The starting design is a 63-residue minibinder that lays its helix across a DUF1795 domain-containing protein from Mixta, with neighbouring strands completing the interface.

The target sequence is: MSNTTSRCLFTEGSLAIPEGYIDQTVNVFRPMNGAKTAYSIARDRLPAGVTLADHISNQLAMLEKHMPGNQITERSSVWLGDRVIEGEQIVIEMQREGQHITQHQAIFLLDATLLVFTQTKNGPLAEEDNAQFTALLASFKPAA

The starting binder is: RIDVLEDKKGRKYLRVLFIFYNSKGELKREIFEFYVDADPQGNVDVAKYKILILVAINIVLAQ

Backbone model:
């Protein structure tokens, strides 16, 4: 049936999405008071007939071709919520202007929606960074 | 801001400019550039490069 999303839900409430528009809300959790990691949640649409695994493989190939010198140091399965949705996680190690930057992405498919959680840090991920990201993902509760 | 540009050898690249306040309240300017493919007409499908743009966004968010 229709692929229209009638409402965009956010912290303060919701609104009707105009016809012909796709909700690409981005959530950002910025560090405060000396915290060293930032978080984001991005949305995209997965084309019909494309698996999550193939999508991720294509995106990694794009990254390798157009931003050479980055390293993918992890690609494995991961859960969103308390075993609610299984997806994939990747870790990208980068060097930029003399700084080591690490991005840990966890990627899930909810119906046709690609949901991408990203943890970013200047420096390598420590055990406590990984624990925080794991707790963030585990706290997910699906909408009603 | 995202621009599609061309170097002196005719190669297409994207320039992604961020102007933002960092966690210390300082006004910062970051530029990310990467080469891209163009179709035979010279057009670039920017949406094809979302992963690269997302990587750049998240680097800025960590500042």
């Amino acid at each position: 049936m229709s692929n229209t999303t009638s409402r965009c839900l956010f912290t303060e409430g919701s609104l009707a999405i105009p016809e012909g528009y796709i909700d690409q809300t981005v959530n950002v959790f910025r560090p405060m008071n000396g915290a060293k990691t930032a978080y984001s949640i991005a949305r995209d649409r997965l084309p019909a007939g494309v698996t999550l695994a193939d999508h991720i493989s294509n995106q990694l190939a794009m990254l390798e071709k157009h931003m050479p010198g980055n390293q993918i140091t992890e690609r494995s399965s991961v859960w969103l919520g308390d075993r609610v949705i299984e997806g994939e996680q990747i870790v990208i190690e980068m060097q930029r202007e003399g700084q080591h930057i690490t991005q840990h992405q966890a990627i899930f498919l909810l119906d046709a929606t690609l949901l991408v959680f990203t943890q970013t840090k200047n420096g390598p991920l420590a055990e406590e960074d990984n624990a925080q990201f794991t707790a963030l993902l585990a706290s997910f509760k699906p909408a009603a | 801001r995202i621009d599609v540009l061309e170097d002196k050898k005719g190669r297409k690249y994207l320039r992604v400019l961020f102007i933002f306040y960092n966690s210390k309240g300082e006004l910062k300017r970051e530029i990310f550039e990467f080469y891209v493919d163009a179709d035979p007409q010279g057009n670039v499908d920017v949406a094809k490069y979302k992963i690269l743009i997302l990587v750049a966004i998240n680097i800025v968010l960590a500042q």

Binder I51, L52 and V55 rest along the target's stretch from Q59 to M67, while binder N58, L61 and A62 lie over its sheet. Salt bridges join binder E30, D37 and K50 to target R96, K65 and D44, respectively. Every structure, gain, loss and tie here is computed rather than measured. Each design is ranked against the parent sequence, meaning the best one so far.

What would you expect L52→I to do to binding strength, if anything? Probably nothing, according to the prediction. In the binder's helix, either side chain nestles against target L63, H66 and M67, so the two isomers appear interchangeable. The parent sequence stays.

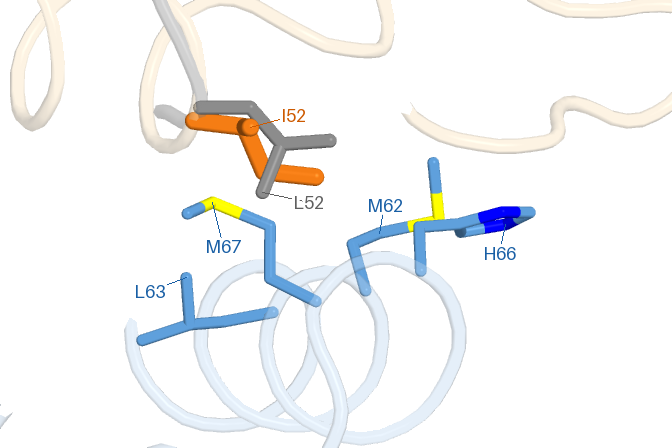
L52→I is shown with the old side chain gray, the new one orange, and target M62, L63, H66 and M67 blue. Each close-up shows one of several predicted models, with close polar atoms joined by dashes; only those that persist from model to model count as bonds in the text.

Give a verdict on D37→Q with Y49→K: tighter, looser or the same? Looser, as modelled. In the parent sequence, loop residue D37 pairs with target K65, and helix residue Y49 leans on target M62 and H66. The new design cannot be placed reliably, so its contacts cannot explain the drop.

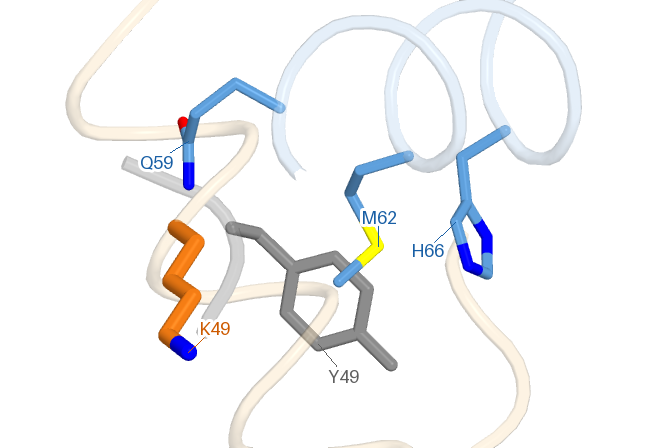
Y49→K is overlaid on the parent sequence's pose, near target Q59, M62 and H66.

Does F34→I with L61→R weaken or strengthen predicted binding? It weakens it. Binder F34, on the third strand, touches target M67, and L61, late in the helix, touches target V28. Disturbing these greasy contacts may be costly, but the new pose is too uncertain to tell.

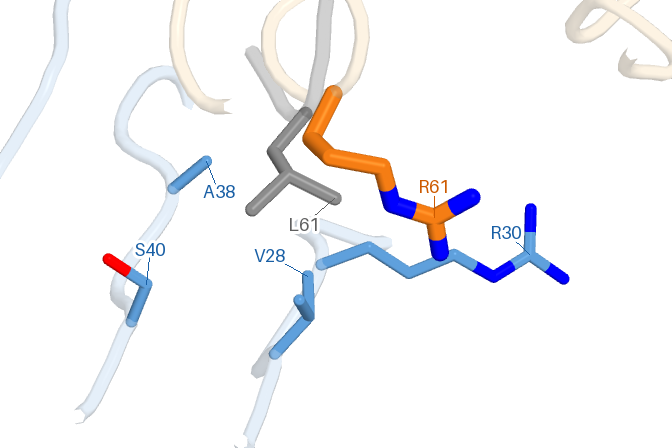
L61→R appears with target V28, R30, A38 and S40.

Is the interaction likely to be reinforced by I51→W with L54→Y? Yes, the predicted gain is large, and this becomes the parent sequence. Where binder I51 meets target Q59 and M62, tryptophan reaches Q59, L60, L63 and I92 and hydrogen-bonds to Q105. A helical turn away, L54 only grazes target A42 and V116, whereas tyrosine settles onto them and hydrogen-bonds to S40 and T118. Both rings seem to fill spare room while satisfying polar neighbours, though neither can take the credit alone.

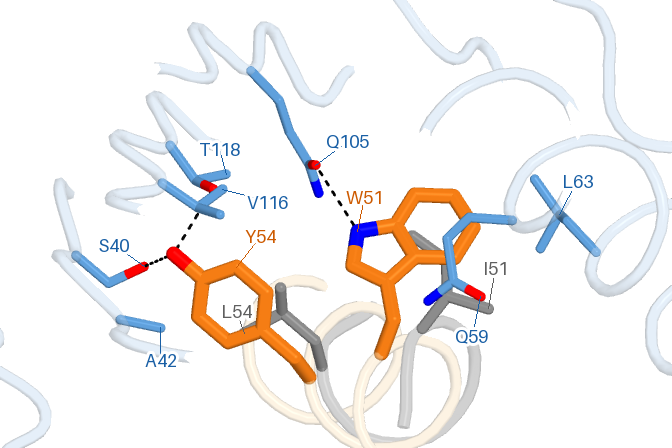
I51→W and L54→Y face target S40, A42, Q59, L63, Q105, V116 and T118.

What's the verdict on L52→W with Y54→N? Unfavourable, with far weaker computed binding. Asparagine loses the tyrosine's hold on the target sheet. The new tryptophan gives up target M62 and H66 for Q59, and binder W51 leaves target L63 and I92, which suggests crowding.

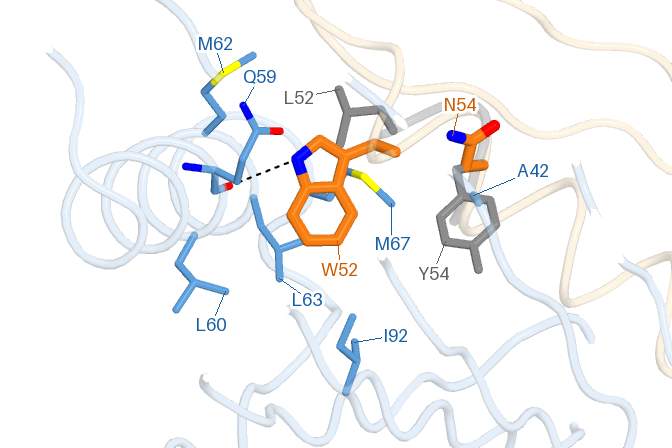
L52→W and Y54→N appear with target A42, Q59, L63, M67 and I92.

Would you agree that L52→I makes the current parent sequence a better binder? The prediction disagrees: it is about equal. Isoleucine preserves the packing against target M62, L63, H66 and M67, and leucine is kept.

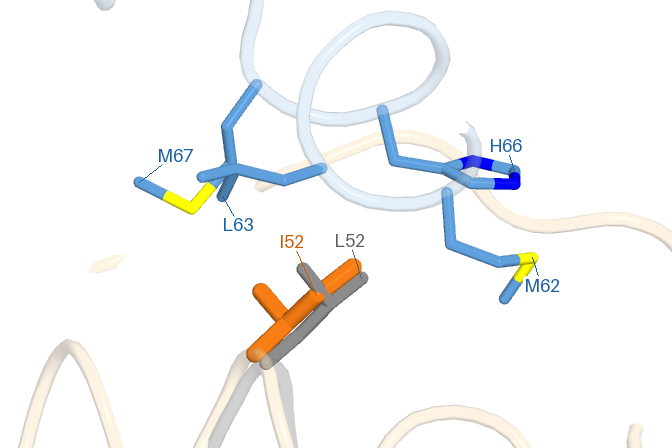
L52→I sits among target M62, L63, H66 and M67.

What would you expect from F34→M with Y54→G? Probably weaker binding, by the prediction. Methionine keeps target H66 and adds M67, but glycine has no side chain to replace the tyrosine's packing and hydrogen bonds. That loss is the likelier cause, and glycine also tends to destabilize helices.

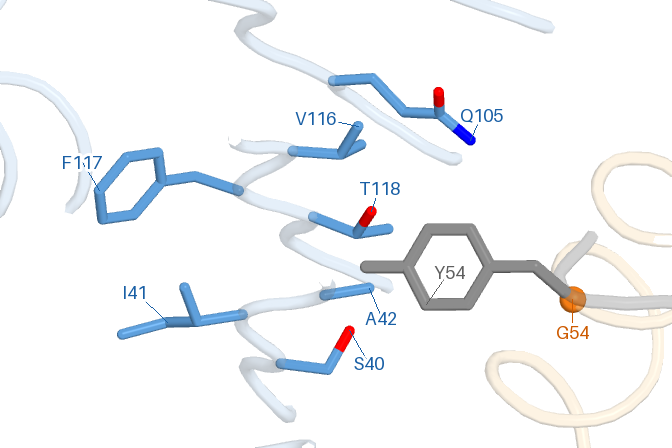
Y54→G lies over target S40, A42, V116 and T118.

Tighter, looser or the same with W51→F and Y54→N? Looser, as computed. Phenylalanine retains only target Q59 and lacks the ring NH that bonds to Q105, while asparagine makes no lasting contact. Both replacements look too short for these sites.

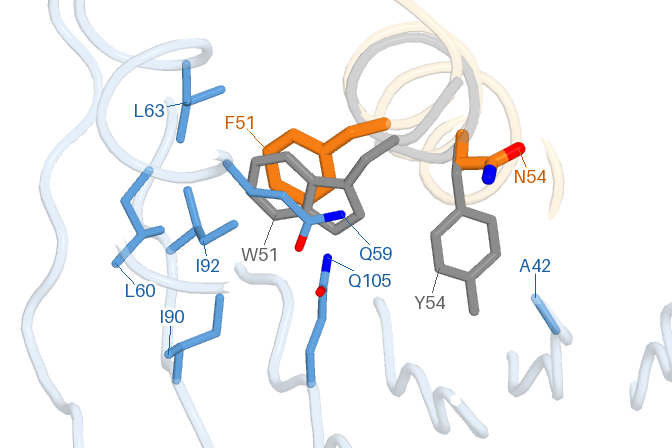
W51→F and Y54→N appear with target A42, Q59, L63, I92 and Q105.

Does L52→A weaken or strengthen modelled binding? It weakens it greatly. Leucine fits among target M62, L63, H66 and M67, whereas alanine merely brushes M67. Because this change comes alone, it is good evidence that hydrophobic bulk matters here.

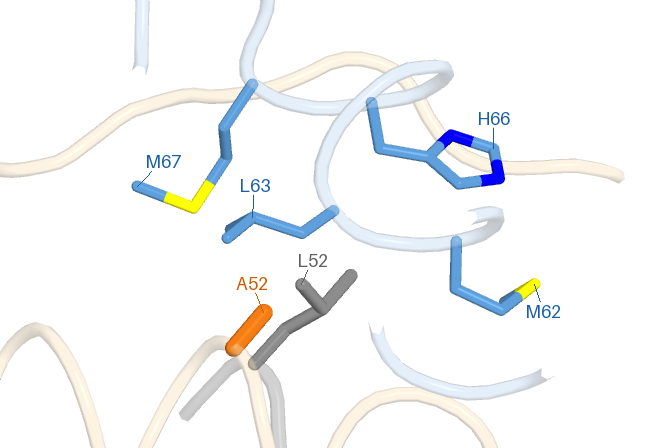
L52→A faces target M62, L63, H66 and M67.

Are V55→W and A62→Q likely to reinforce the interaction? No, they are predicted to undermine it. At the helix end, glutamine hydrogen-bonds to target N122 but sheds alanine's packing with I101, K121 and N122. Mid-helix, tryptophan keeps target M94 and Q103, yet binder W51 loses target L63 and I92, perhaps displaced by its bulky neighbour.

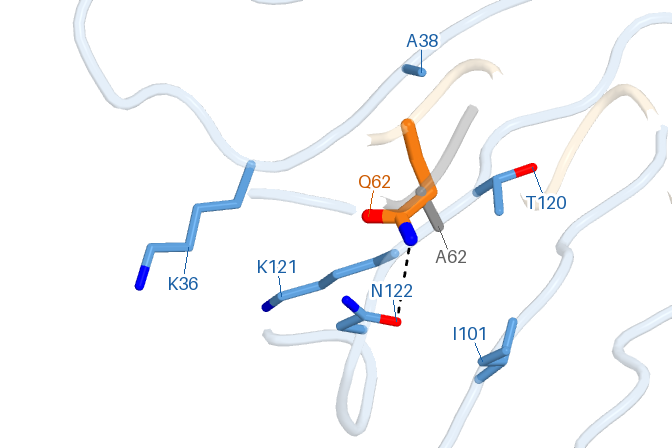
A62→Q is drawn with target I101, T120, K121 and N122.

What's the verdict on E30→D? Neutral, with predicted binding about unchanged. On the binder's third strand, the shorter acid still pairs with target R96 and still sits near the like charge of E97. Glutamate stays.

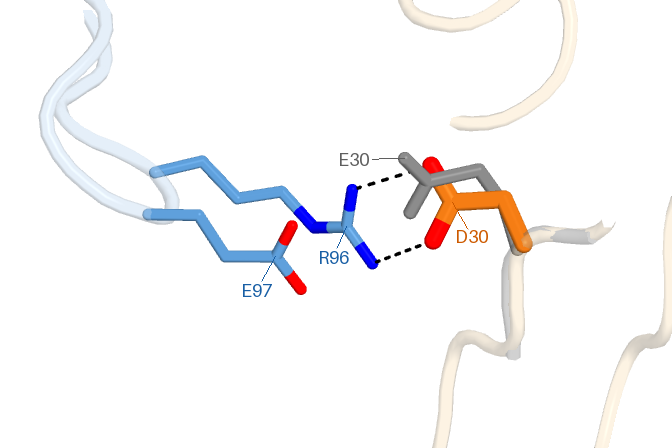
E30→D lies beside target R96 and E97.

Suppose someone claims that Y49→I with N58→A beats the parent sequence: agree or disagree? Disagree; it is predicted to bind far worse. These helix changes remove a ring lying against target M62 and H66 and an amide that hydrogen-bonds to target S40. No dependable pose emerges, so the cause remains open.

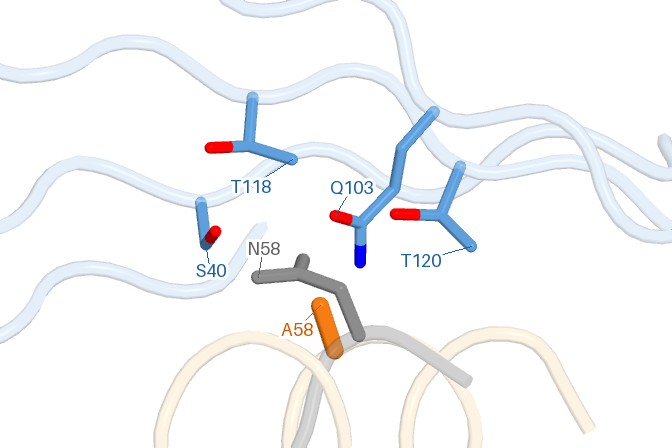
N58→A appears with target S40, Q103, T118 and T120.

What would you expect I57→F to do? Probably strengthen binding, says the prediction, and the change joins the parent sequence. Isoleucine at this helix position has no consistent target partner. Phenylalanine reaches target V28, plausibly extending the hydrophobic cover over the sheet.

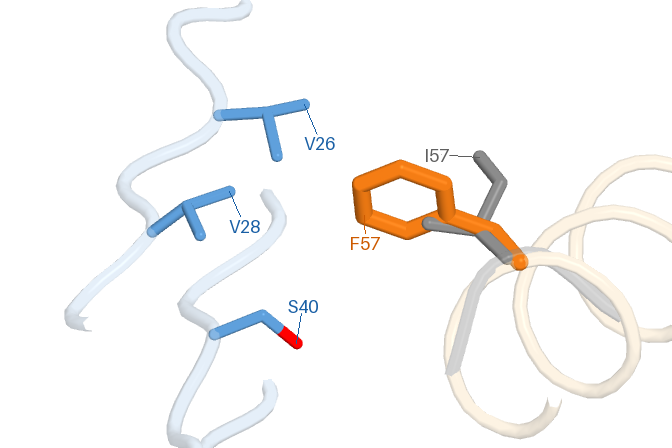
I57→F is shown near target V26, V28 and S40.

Give a verdict on F34→W with K50→E: tighter, looser or the same? Much looser, as modelled. Tryptophan touches target H66 and M67 just as phenylalanine does. In the helix, however, glutamate trades lysine's salt bridge with target D44 for a close like charge and loses the hydrogen bond to Q24. Repulsion is the natural suspect, though the changes are not separated.

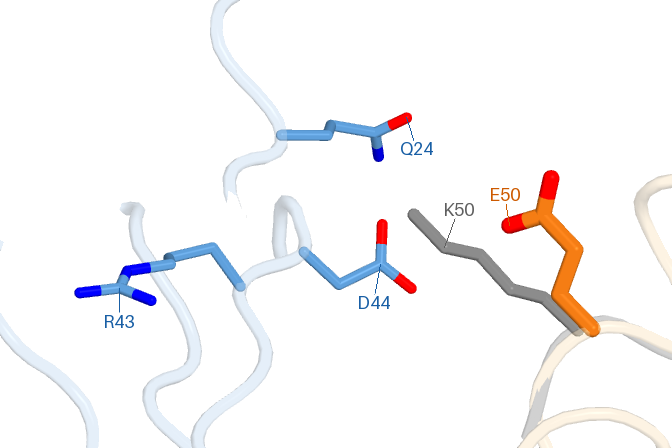
K50→E faces target Q24, R43 and D44.

Do V55→I and A56→L weaken or strengthen computed binding? They strengthen it, and both enter the parent sequence. Isoleucine keeps target M94 and adds packing with I92 and Q103, while leucine reaches target M67 from a previously idle helix position. Together they appear to fill gaps with modest extra bulk.

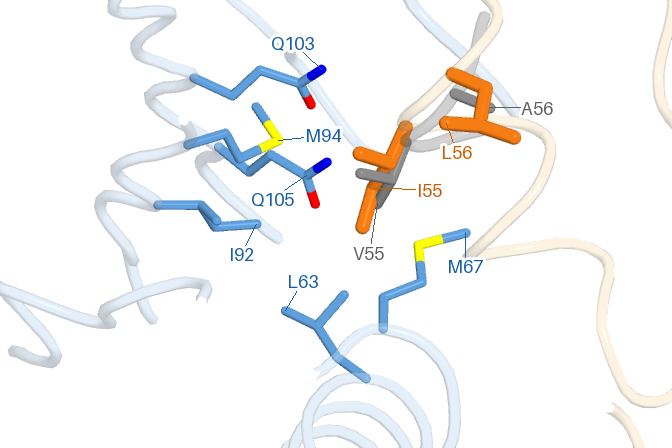
V55→I and A56→L appear with target M67, I92, M94 and Q103.

Is the interaction likely to be reinforced by W51→L with N58→L? No, it is predicted to suffer badly. Binder L51 holds only target Q59, abandoning L63, I90, I92 and Q105. Binder L58 touches target T118 and T120, but its side chain cannot hydrogen-bond to S40. Binder Y54 also slips off target V116 and T118, so the disturbance seems to spread.

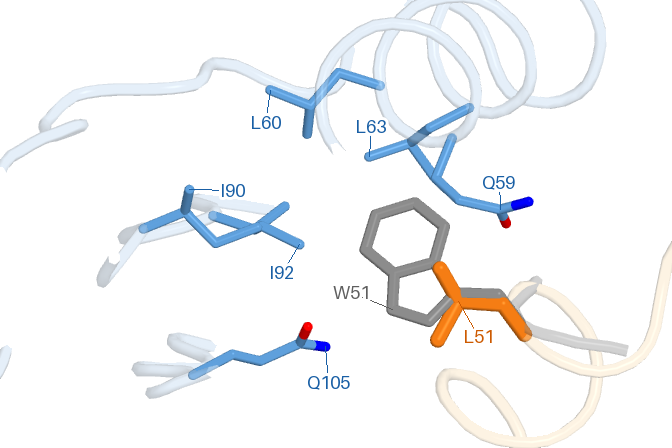
W51→L faces target Q59, L63, I90, I92 and Q105.

What's the verdict on Y49→S? Unfavourable, with weaker predicted binding. Tyrosine covers target M62 and H66, while serine finds no stable contact, suggesting that the broad ring provides useful packing.

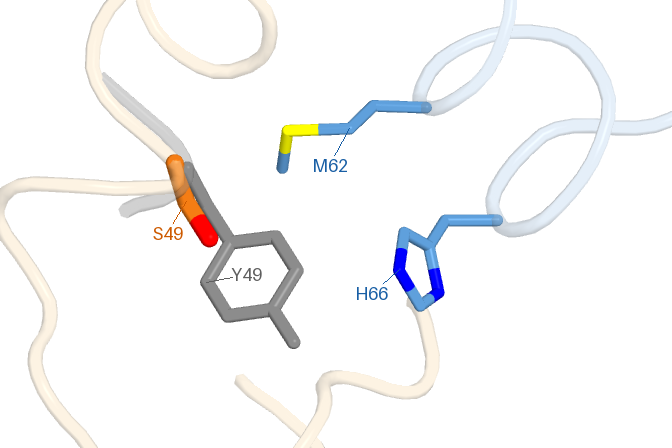
Y49→S sits beside target M62 and H66.

Would you agree that F34→M with L61→V gives a better binder? The prediction disagrees: it is about equal, so neither is kept. Methionine retains target M67 but loses H66. Valine keeps target V28 and gains a backbone hydrogen bond to R30, while binder F57 picks up target V26. These small shifts may cancel.

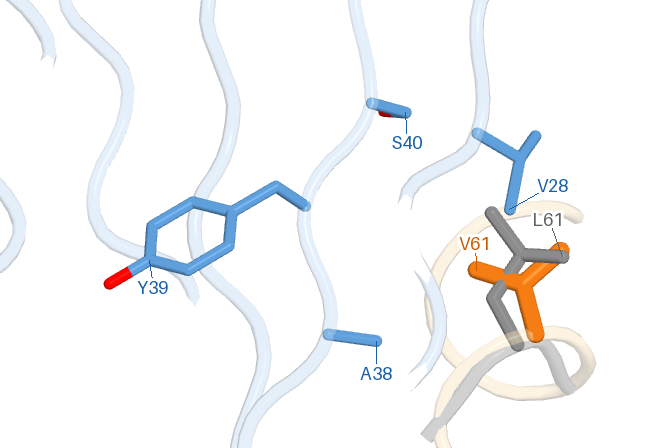
L61→V lies near target V28, A38, Y39 and S40.

What would you expect from V36→Q with K50→R? Probably much weaker binding, by the prediction. Arginine preserves the salt bridge to target D44, and glutamine loses only the loop valine's faint touch on target H66. Yet binder I31 and Y35 lose their backbone hydrogen bonds to target R96 and H66, and binder L52 leaves target M67. The third strand may shift, although the changed residues' own contacts do not explain why.

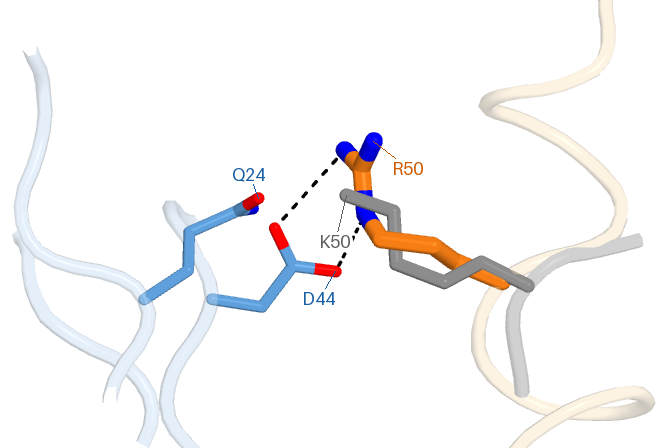
K50→R is drawn with target Q24 and D44.

The best design overall carries I51→W, L54→Y, V55→I, A56→L and I57→F, and is predicted to bind far better than the start, with a confidently modelled interface.

Its sequence is: RIDVLEDKKGRKYLRVLFIFYNSKGELKREIFEFYVDADPQGNVDVAKYKWLIYILFNIVLAQ

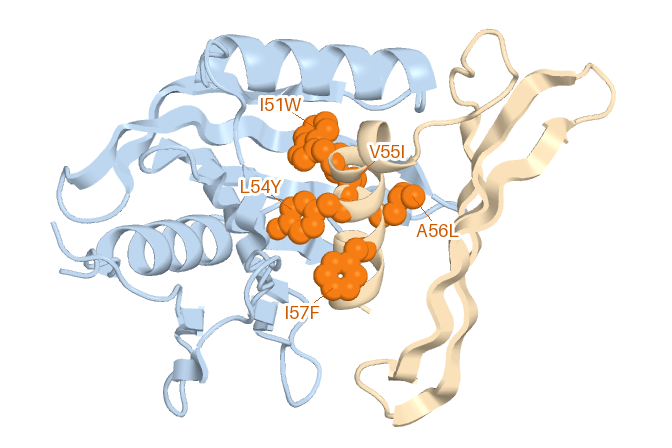
The final complex shows the target in pale blue and the binder in pale orange, with side chains that differ from the start as orange spheres.

Against this target, the predictions favor a binder helix with large aromatics that both pack and hydrogen-bond: W51 reaching target L63, I92 and Q105, and Y54 meeting target S40 and T118. Binder position 52 suits leucine or isoleucine. Medium hydrophobic side chains at 55 and 56 are favored as a pair, as are rings at 49 and 57, against target M62 and V28 respectively. The best design also keeps binder N58 bonded to target S40, binder K50 opposite target D44, and the third strand's backbone hydrogen bonds, while either acid serves at binder position 30.

The predictions disfavor shrinking binder L52 to alanine or Y49 to serine. On the less direct evidence of paired changes, they also advise against smaller side chains at 51 or 54, tryptophan at 52 or 55, a nonpolar residue at 58, an acid at 50, and combining Q36 with R50.